# A helical minibinder against a TrpR-like protein

The target is a TrpR-like protein of the YerC/YecD family from the Parcubacteria group, possibly a single domain of it. The site lies mainly in its C-terminal portion, where helices and loops present both nonpolar and charged side chains.

Target sequence: MSKYSPHNRLSDTAAGEIFIQFCRYLSELRSPQEMAQAFGDLLSKQEVAMIAKRLQIAIHLIDGHKYSYICKQIKTSPATVARINLWLQEAGEGFRLLYERGAKYRIKKRPSSVWEKERRYVRRKYPMYFWPQLLMEEIARQANARQRTRILGVMRLLERKGKLTKDIEALRSFLERSETGIRPSSS

Starting binder, 66 residues: MTFFQQNLDFVQRKKDEGVSYDEVYDQVYAEAEEYLDTSDEDPEDILFFTVLFIFAVDYLEERANQ

Structure prediction before any mutation:
């Protein structure tokens, strides 16, 4: 309430001491099972869920995942993800400490192919401006008949999944015309 | 060219395990389908990465047939 009052300094000191004791008691816990018991007593079910989601959002953001992926995996809003991302940029040492010490809980069975690593990298470095112009030129220059058939097969997969965008439709049309030998007039 | 080299390394590893080039393509196709089903909704990225793997498979297959 009186955030500018000098007398809040004493209240802040007492709150700080209570917080330090809280941290001391929590640091004596030795296992996830003991943490679950302690959090079950200290927090409501809703508070536990909120804190657990915040950590998972931060972990996914440090891993470089897109907002849409995070929202789907954790059932949260883009606004919530953006707020955690802003905090990671301004501070976030606690999240990074937990991320580092919890690495064993994130090491999944490979074989996430090299493909997954490259997908993440290209998505961050080469935005859609790169995709329609440069990819179409490269596909037309390099694709042989077998490669065109395989690429068109992937586009049929996308169509079956309801994910055929206008940019992909344009590329499909270009590849189909190139297969027949008909080229768009250019000047 | 780091992306293409990494794709070549993946394909070569599968060949060392005894997987044929057609089977590597089928695995790449199945992996793309899994990603479309499970999480990412940017199909342009999926197409782009799958094209890179298609080129890597064909490159190694052509060299192996020389």
């Amino acid at each position: 309430m009186s955030k500018y009052s000098p007398h809040n300094r004493l209240s802040d000191t007492a709150a700080g001491e209570i917080f330090i004791q809280f941290c001391r008691y929590l640091s004596e816990l030795r296992s996830p099972q003991e943490m679950a018991q302690a959090f079950g007593d200290l927090l409501s079910k809703q508070e536990v869920a909120m804190i657990a989601k915040r950590l998972q959002i931060a972990i996914h953001l440090i891993d470089g995942h897109k907002y849409s992926y995070i929202c789907k995996q954790i059932k949260t809003s883009p606004a919530t993800v953006a707020r955690i991302n802003l905090w990671l940029q301004e501070a976030g040492e606690g999240f990074r400490l937990l991320y580092e010490r919890g690495a064993k809980y994130r090491i999944k069975k490979r074989p996430s192919s090299v493909w997954e690593k490259e997908r993440r990298y290209v998505r961050r470095k080469y935005p859609m401006y790169f995709w329609p112009q440069l990819l179409m030129e490269e596909i037309a220059r390099q694709a042989n008949a077998r490669q065109r058939t395989r690429i068109l097969g992937v586009m049929r997969l996308l169509e079956r999944k309801g994910k055929l965008t206008k940019d992909i439709e344009a590329l499909r049309s270009f590849l189909e015309r190139s297969e027949t030998g008909i080229r768009p007039s250019s000047s | 060219m780091t992306f293409f080299q990494q794709n070549l390394d993946f394909v070569q590893r599968k060949k060392d395990e005894g997987v044929s080039y057609d089977e590597v393509y089928d695995q790449v196709y199945a992996e793309a389908e899994e990603y479309l089903d499970t999480s990412d909704e940017d199909p342009e990225d999926i197409l782009f990465f799958t094209v890179l793997f298609i080129f890597a498979v064909d490159y190694l297959e052509e060299r192996a047939n020389q």

All structures and binding outcomes here are computational predictions, and none has been measured. Each round modifies the best design so far. Substituted residues always belong to the binder, and their contact partners to the target.

## The central helices

The first round applies p.Tyr29Glu/p.Thr50Ala/p.Val51Met/p.Leu60Glu to the starting design, which has no reliable pose from which to read contacts. The variant is predicted to bind far better and is carried forward. On binder helix 3, Ala50 meets target Val154, and Met51 rests against Ile139, Ala140 and Ile151. Glu29 grazes Leu157 and Arg160, while Glu60 has no consistent partner. A better nonpolar fit is plausible, but no substitution can be credited alone.

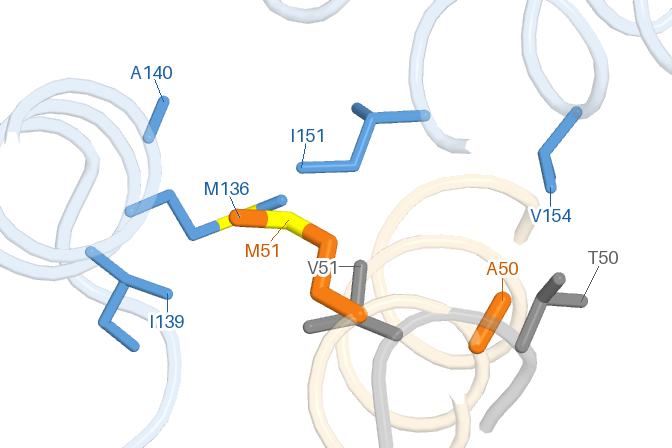
The p.Val51Met/p.Thr50Ala substitutions near target Ile139, Ile151 and Val154, with old side chains gray, new ones orange and target residues blue. Dashes in these pictures mark polar contacts in a single prediction; only those that persist from model to model count as bonds in the text.

Next, p.Tyr25Gly removes a helix 2 ring that lies against target Arg150. This greatly weakens the predicted interaction and is discarded. Gly25 only brushes the arginine, suggesting that the ring gives useful support in this pose.

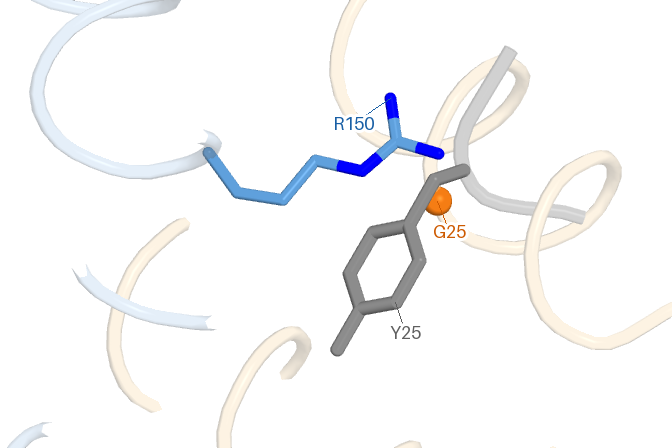
The p.Tyr25Gly substitution beside target Arg150.

In p.Asn7Gly/p.Asp45Met/p.Arg63Lys, only Asp45 has a regular partner beforehand, target Trp131. With these changes the modelled interaction is reinforced, and all are kept. Met45 lies against Val122 and Arg123, and binder Tyr25 gains Arg146, although binder Glu33 loses a salt bridge to Arg160. Gly7 and Lys63 remain unengaged. Methionine may suit these surroundings better than a carboxylate, but its effect is not isolated.

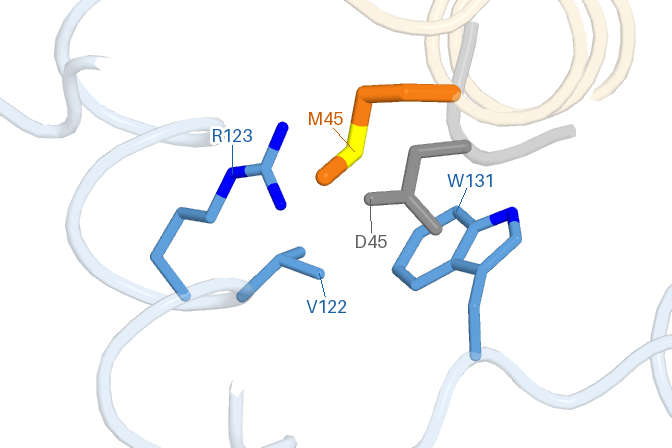
The p.Asp45Met substitution with target Val122, Arg123 and Trp131.

The p.Val28Ser substitution alters a helix 2 residue that just reaches target Trp115. It makes predicted binding far worse and is dropped. Ser28 has no lasting contact. Binder Leu36 gains a backbone hydrogen bond to Lys163, while Asp58 loses its hydrogen bond to Asn144. Such small changes hardly explain the loss; valine may help hold the binder's own helices together.

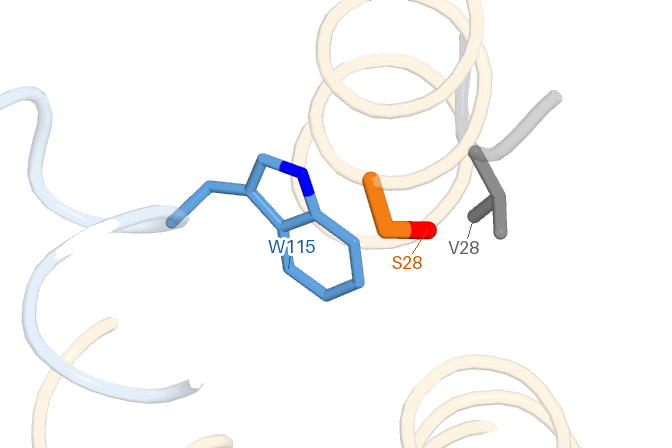
The p.Val28Ser substitution near target Trp115.

The following round is p.Phe10Leu/p.Glu31Arg/p.Ile46Met/p.Phe49Gln. Phe10 has no partner, Glu31 and Ile46 skim target Trp115, and Phe49 sits against Trp115, Glu118, Arg119 and Val122. The variant is expected to bind worse and is set aside. The pose moves, Met46 finds Leu158, and the other new residues make no stable contact. Losing the broad aromatic surface of Phe49 is one possible cause.

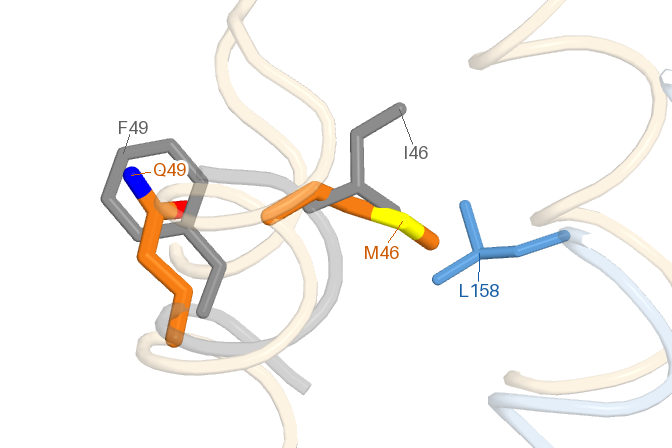
The p.Phe49Gln/p.Ile46Met substitutions, shown with target Leu158.

## Helix 3 and its neighbors

In p.Thr2Ser/p.Met51Thr, Thr2 starts at the fringe of target Glu118, and Met51 touches Met136, Ile139, Ala140 and Ile151. Predicted binding is left about the same, and the variant is not adopted. Ser2 is unengaged, but Thr51 retains Met136 and Ile151. The long reach of methionine therefore seems dispensable here.

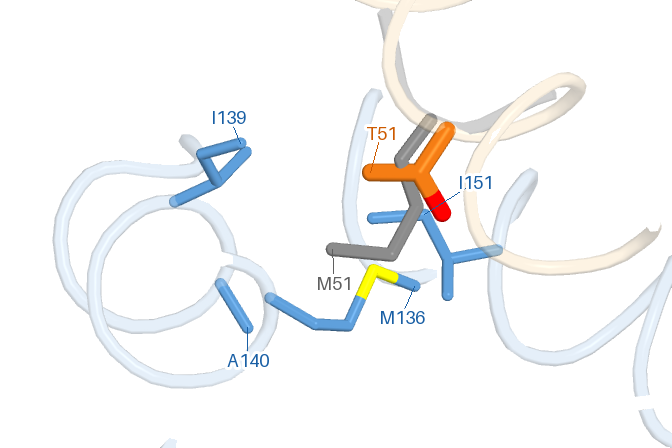
The p.Met51Thr substitution among target Met136, Ile139, Ala140 and Ile151.

The set p.Glu33Met/p.Pro43Gln/p.Phe48Leu/p.Phe55Tyr spans the interface. Glu33 forms a salt bridge with target Lys161, and Pro43 touches Leu158, Lys163 and Ile168. Phe48 meets Leu135, Met136 and Ile139, while Phe55 meets Ile139, Ala143 and Gln147. The computed interaction is severely undermined, and the set is rejected. No dependable pose remains. Removing a charge pair, replacing a rigid proline or adding a hydroxyl near nonpolar groups could each contribute.

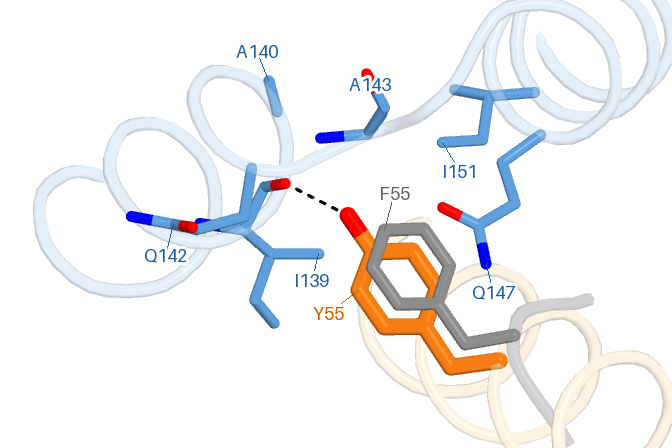
The p.Phe55Tyr substitution near target Ile139, Ala143 and Gln147.

On its own, p.Phe55Leu replaces that same ring beside target Ile139, Ala143 and Gln147. It improves predicted binding and joins the best design so far. Leu55 keeps Ile139 and Gln147. Elsewhere, binder Gln6 gains a hydrogen bond to Glu118 and Glu62 a salt bridge to Arg146, which Tyr25 no longer touches. The smaller hydrophobic side chain may let the helix settle more comfortably.

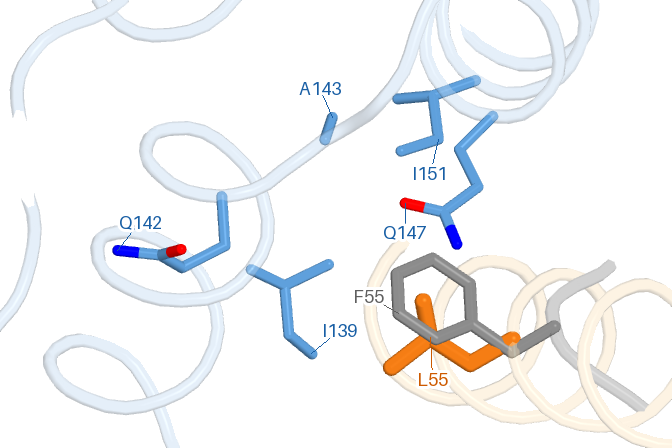
The p.Phe55Leu substitution near target Ile139, Ala143 and Gln147.

## Around target Trp115 and Val154

With Leu55 in place, p.Val28Ser is tried again, the valine still at the edge of target Trp115. The variant is predicted to bind far worse and is discarded. Ser28 now makes a backbone hydrogen bond to Trp115, but binder Asp26 loses its salt bridge to Arg150 and Leu55 loses Gln147. Both serine results fit a structural role for valine that an added hydrogen bond cannot replace.

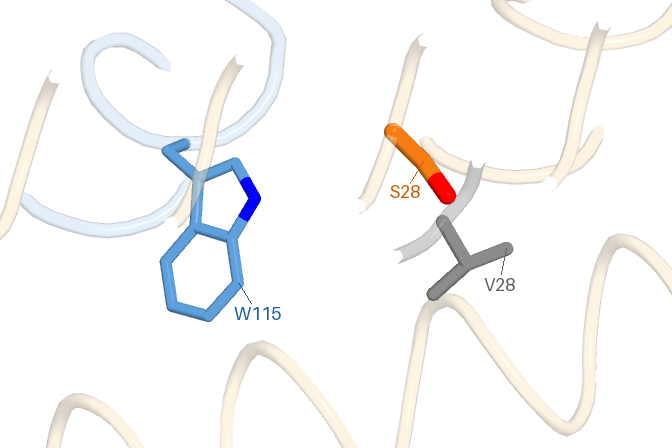
The p.Val28Ser substitution beside target Trp115.

In p.Arg13Asn/p.Tyr35Arg, Arg13 initially grazes target Val114, while Tyr35 lies against Trp115 and hydrogen-bonds to Glu116 and Arg119. The pair leaves the modelled interaction roughly unchanged and is not retained. Neither new residue holds a contact. The binder repositions, its Phe3 leaving Tyr121 and Val122 and its Leu47 gaining Leu158. The tyrosine's contacts appear replaceable.

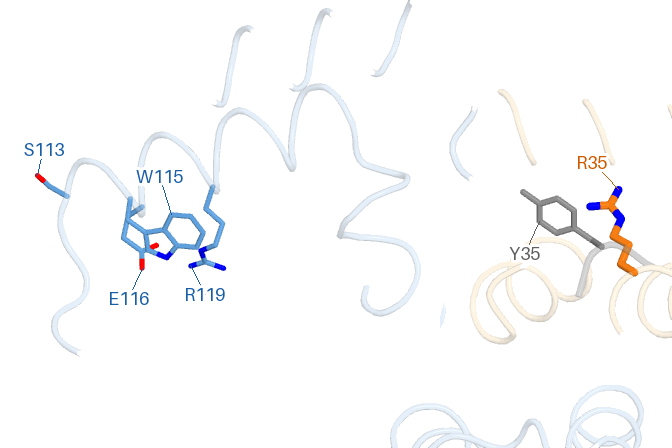
The p.Tyr35Arg substitution with target Trp115, Glu116 and Arg119.

The p.Ile54Trp substitution enlarges a helix 3 residue nestled against target Gln147, Arg150 and Ile151. The predicted interaction suffers greatly, so isoleucine stays. Trp54 keeps Arg150 and Ile151 and trades Gln147 for Val154, in a displaced pose. The indole is probably too bulky for the seat that isoleucine occupies.

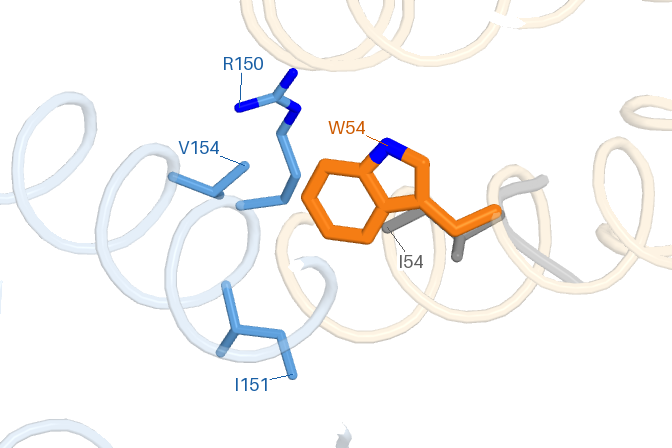
The p.Ile54Trp substitution against target Arg150, Ile151 and Val154.

The pair p.Glu31His/p.Ala32Leu changes helix 2 residues that both rest on target Trp115. It makes expected binding worse and is dropped. His31 has no regular partner, and Leu32 instead reaches Val154 and Leu157 as the pose changes. The larger side chain may force a less favorable fit despite its new hydrophobic contacts, though histidine could also be responsible.

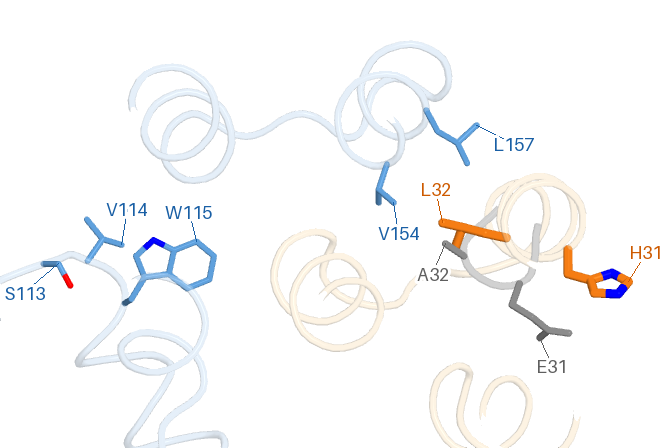
The p.Ala32Leu/p.Glu31His substitutions with target Trp115, Val154 and Leu157.

## The connecting loop and flanking helices

The next round is p.Glu29Tyr/p.Leu36Gln/p.Glu41Phe/p.Ile54Gln. Glu29 skims target Gly153, Leu157 and Arg160, and Leu36 touches Leu158, Lys161 and Lys163. Glu41, in the loop, forms salt bridges with Arg119 and Arg123, and Ile54 sits against Gln147, Arg150 and Ile151. The variant is computed to bind far worse and is rejected. Its placement is too uncertain to assign contacts. Removing acids near arginines while making hydrophobic positions polar probably spoils complementarity, but the effects cannot be separated.

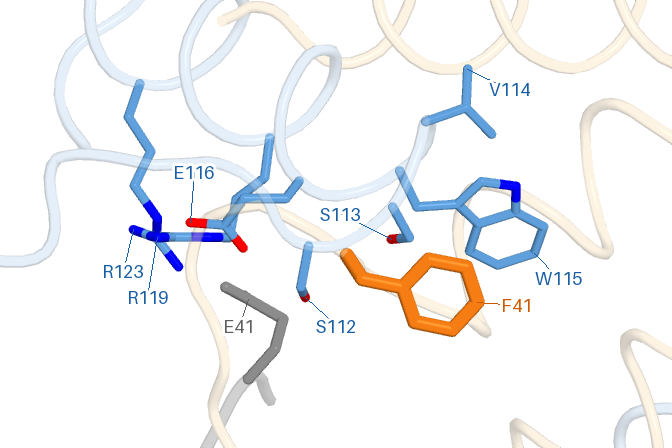
The p.Glu41Phe substitution near target Trp115, Arg119 and Arg123.

In p.Glu41Met/p.Ala50Glu, the same loop glutamate is replaced along with an alanine that touches target Trp115 and Val154. This sharply weakens the predicted interaction and is not kept. The binder moves, Met41 finds no lasting partner, and Glu50 lies against Val154. Either the lost salt bridges or a carboxylate pressed onto nonpolar surface could account for this.

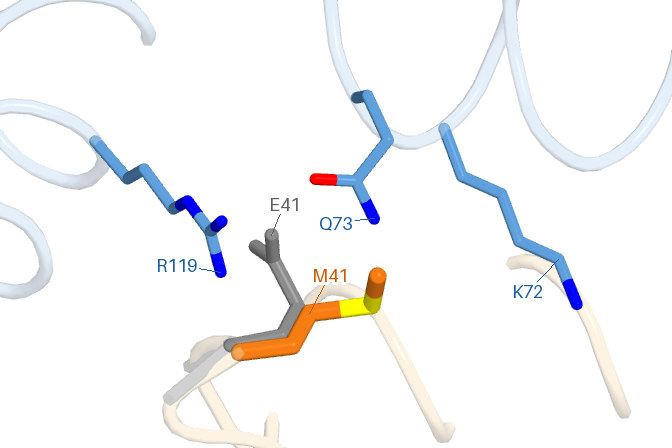
The p.Glu41Met substitution with target Lys72, Gln73 and Arg119.

## The arginine edge and the length of helix 2

The pair p.Tyr25Gly/p.Phe48Leu revisits earlier substitutions. Tyr25 lies against target Arg150, and Phe48 against Pro132, Leu135 and Met136. Together they reinforce the modelled interaction and become part of the best design so far. Leu48 keeps the ring's partners. In an altered pose, binder Gly25 and Asp22 make backbone hydrogen bonds to Arg150, Asp22 pairs with Arg146, and Glu29 settles against Leu157. Removing the tyrosine may let helix 2 approach the arginines. Since p.Tyr25Gly alone fared far worse earlier, any benefit apparently depends on Leu48 or on the substitutions adopted in between.

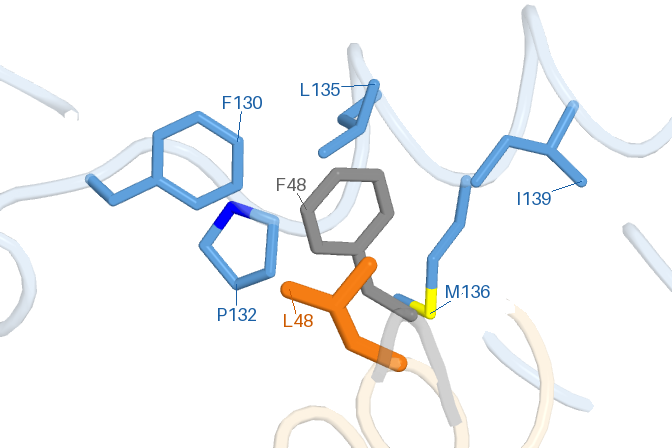
The p.Phe48Leu substitution with target Pro132, Leu135 and Met136.

The p.Tyr21Gly substitution removes a helix 2 ring with no consistent target contact. It makes predicted binding far worse and is discarded. Gly21 is equally unengaged, but the pose changes and neighboring Asp22 loses its bonds to target Arg146 and Arg150. Tyrosine probably supports the local fold, whereas flexible glycine may loosen the helix that presents Asp22.

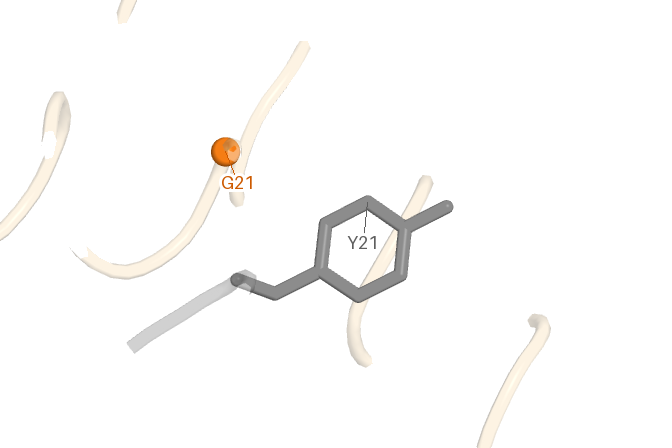
The p.Tyr21Gly substitution, with no target residue near enough to be drawn.

In p.Glu33Pro/p.Leu36Ile/p.Ala50Lys/p.Glu61Ala, Glu33 and Glu61 begin in salt bridges with target Lys161 and Arg146, respectively. Leu36 touches Lys161 and Lys163, and Ala50 touches Val154. The variant is expected to bind far worse and is set aside. Of the new residues, only Lys50 holds a contact, still with Val154, and the repositioned binder loses the salt bridge from its Glu29 to Arg160. Proline may disrupt helix 2, and the added positive charge seems ill suited to this basic surface, though no cause is isolated.

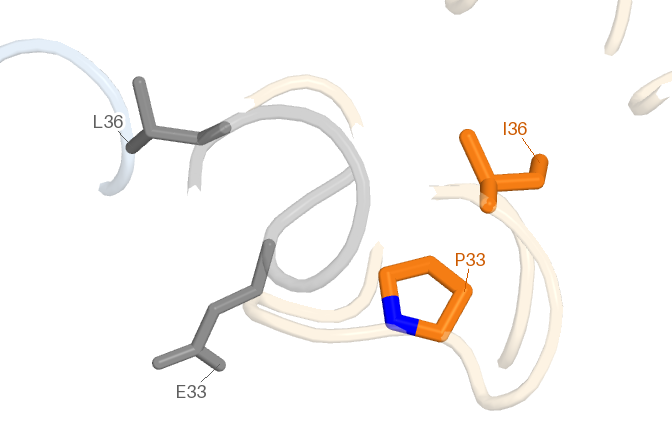
The p.Glu33Pro/p.Leu36Ile substitutions, with no target residue within drawing distance.

## What the target favors

The best design overall carries p.Asn7Gly/p.Tyr25Gly/p.Tyr29Glu/p.Asp45Met/p.Phe48Leu/p.Thr50Ala/p.Val51Met/p.Phe55Leu/p.Leu60Glu/p.Arg63Lys. It has a confidently modelled interface and is predicted to bind far better than the start.

Its sequence: MTFFQQGLDFVQRKKDEGVSYDEVGDQVEAEAEEYLDTSDEDPEMILLFAMLFILAVDYEEEKANQ

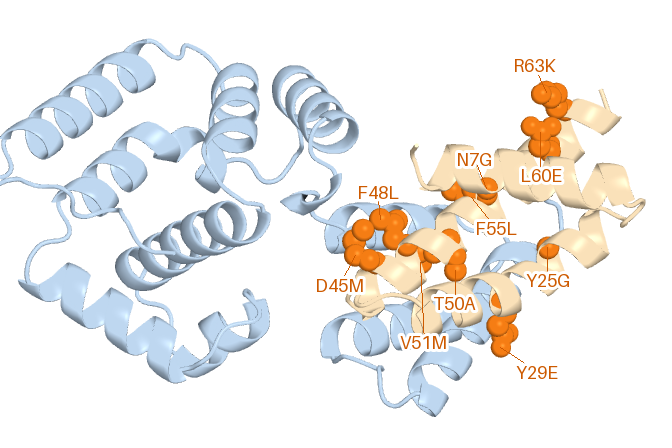
The whole complex, with the target pale blue, the binder pale orange and side chains that differ from the start as orange spheres.

The predictions favor a hydrophobic helix 3 of moderate bulk. Binder Met45, Ile46, Leu47, Leu48, Ala50, Met51, Ile54 and Leu55 cover a target surface that includes Pro132, Leu135, Met136, Ile139, Ile151, Val154, Met155 and Leu158. Leucine is preferred to phenylalanine at 55 and isoleucine to tryptophan at 54, while 51 tolerates threonine.

Around this core, they favor acids facing the target's basic rim. Binder Asp22, Asp26, Asp58 and Glu61 pair with Arg146 or Arg150, Glu29 with Arg160, Glu33 and Asp37 with Lys161, and Glu44 with Lys75. Glycine at 25 allows a backbone hydrogen bond to Arg150, but is favored only in the later context, alongside Leu48.

The predictions argue against stripping the rim acids or placing a charge at 50, although those changes appear only in combinations. They also disfavor glycine in place of binder Tyr21 and serine in place of Val28, residues that hardly meet the target yet probably support the surface that does.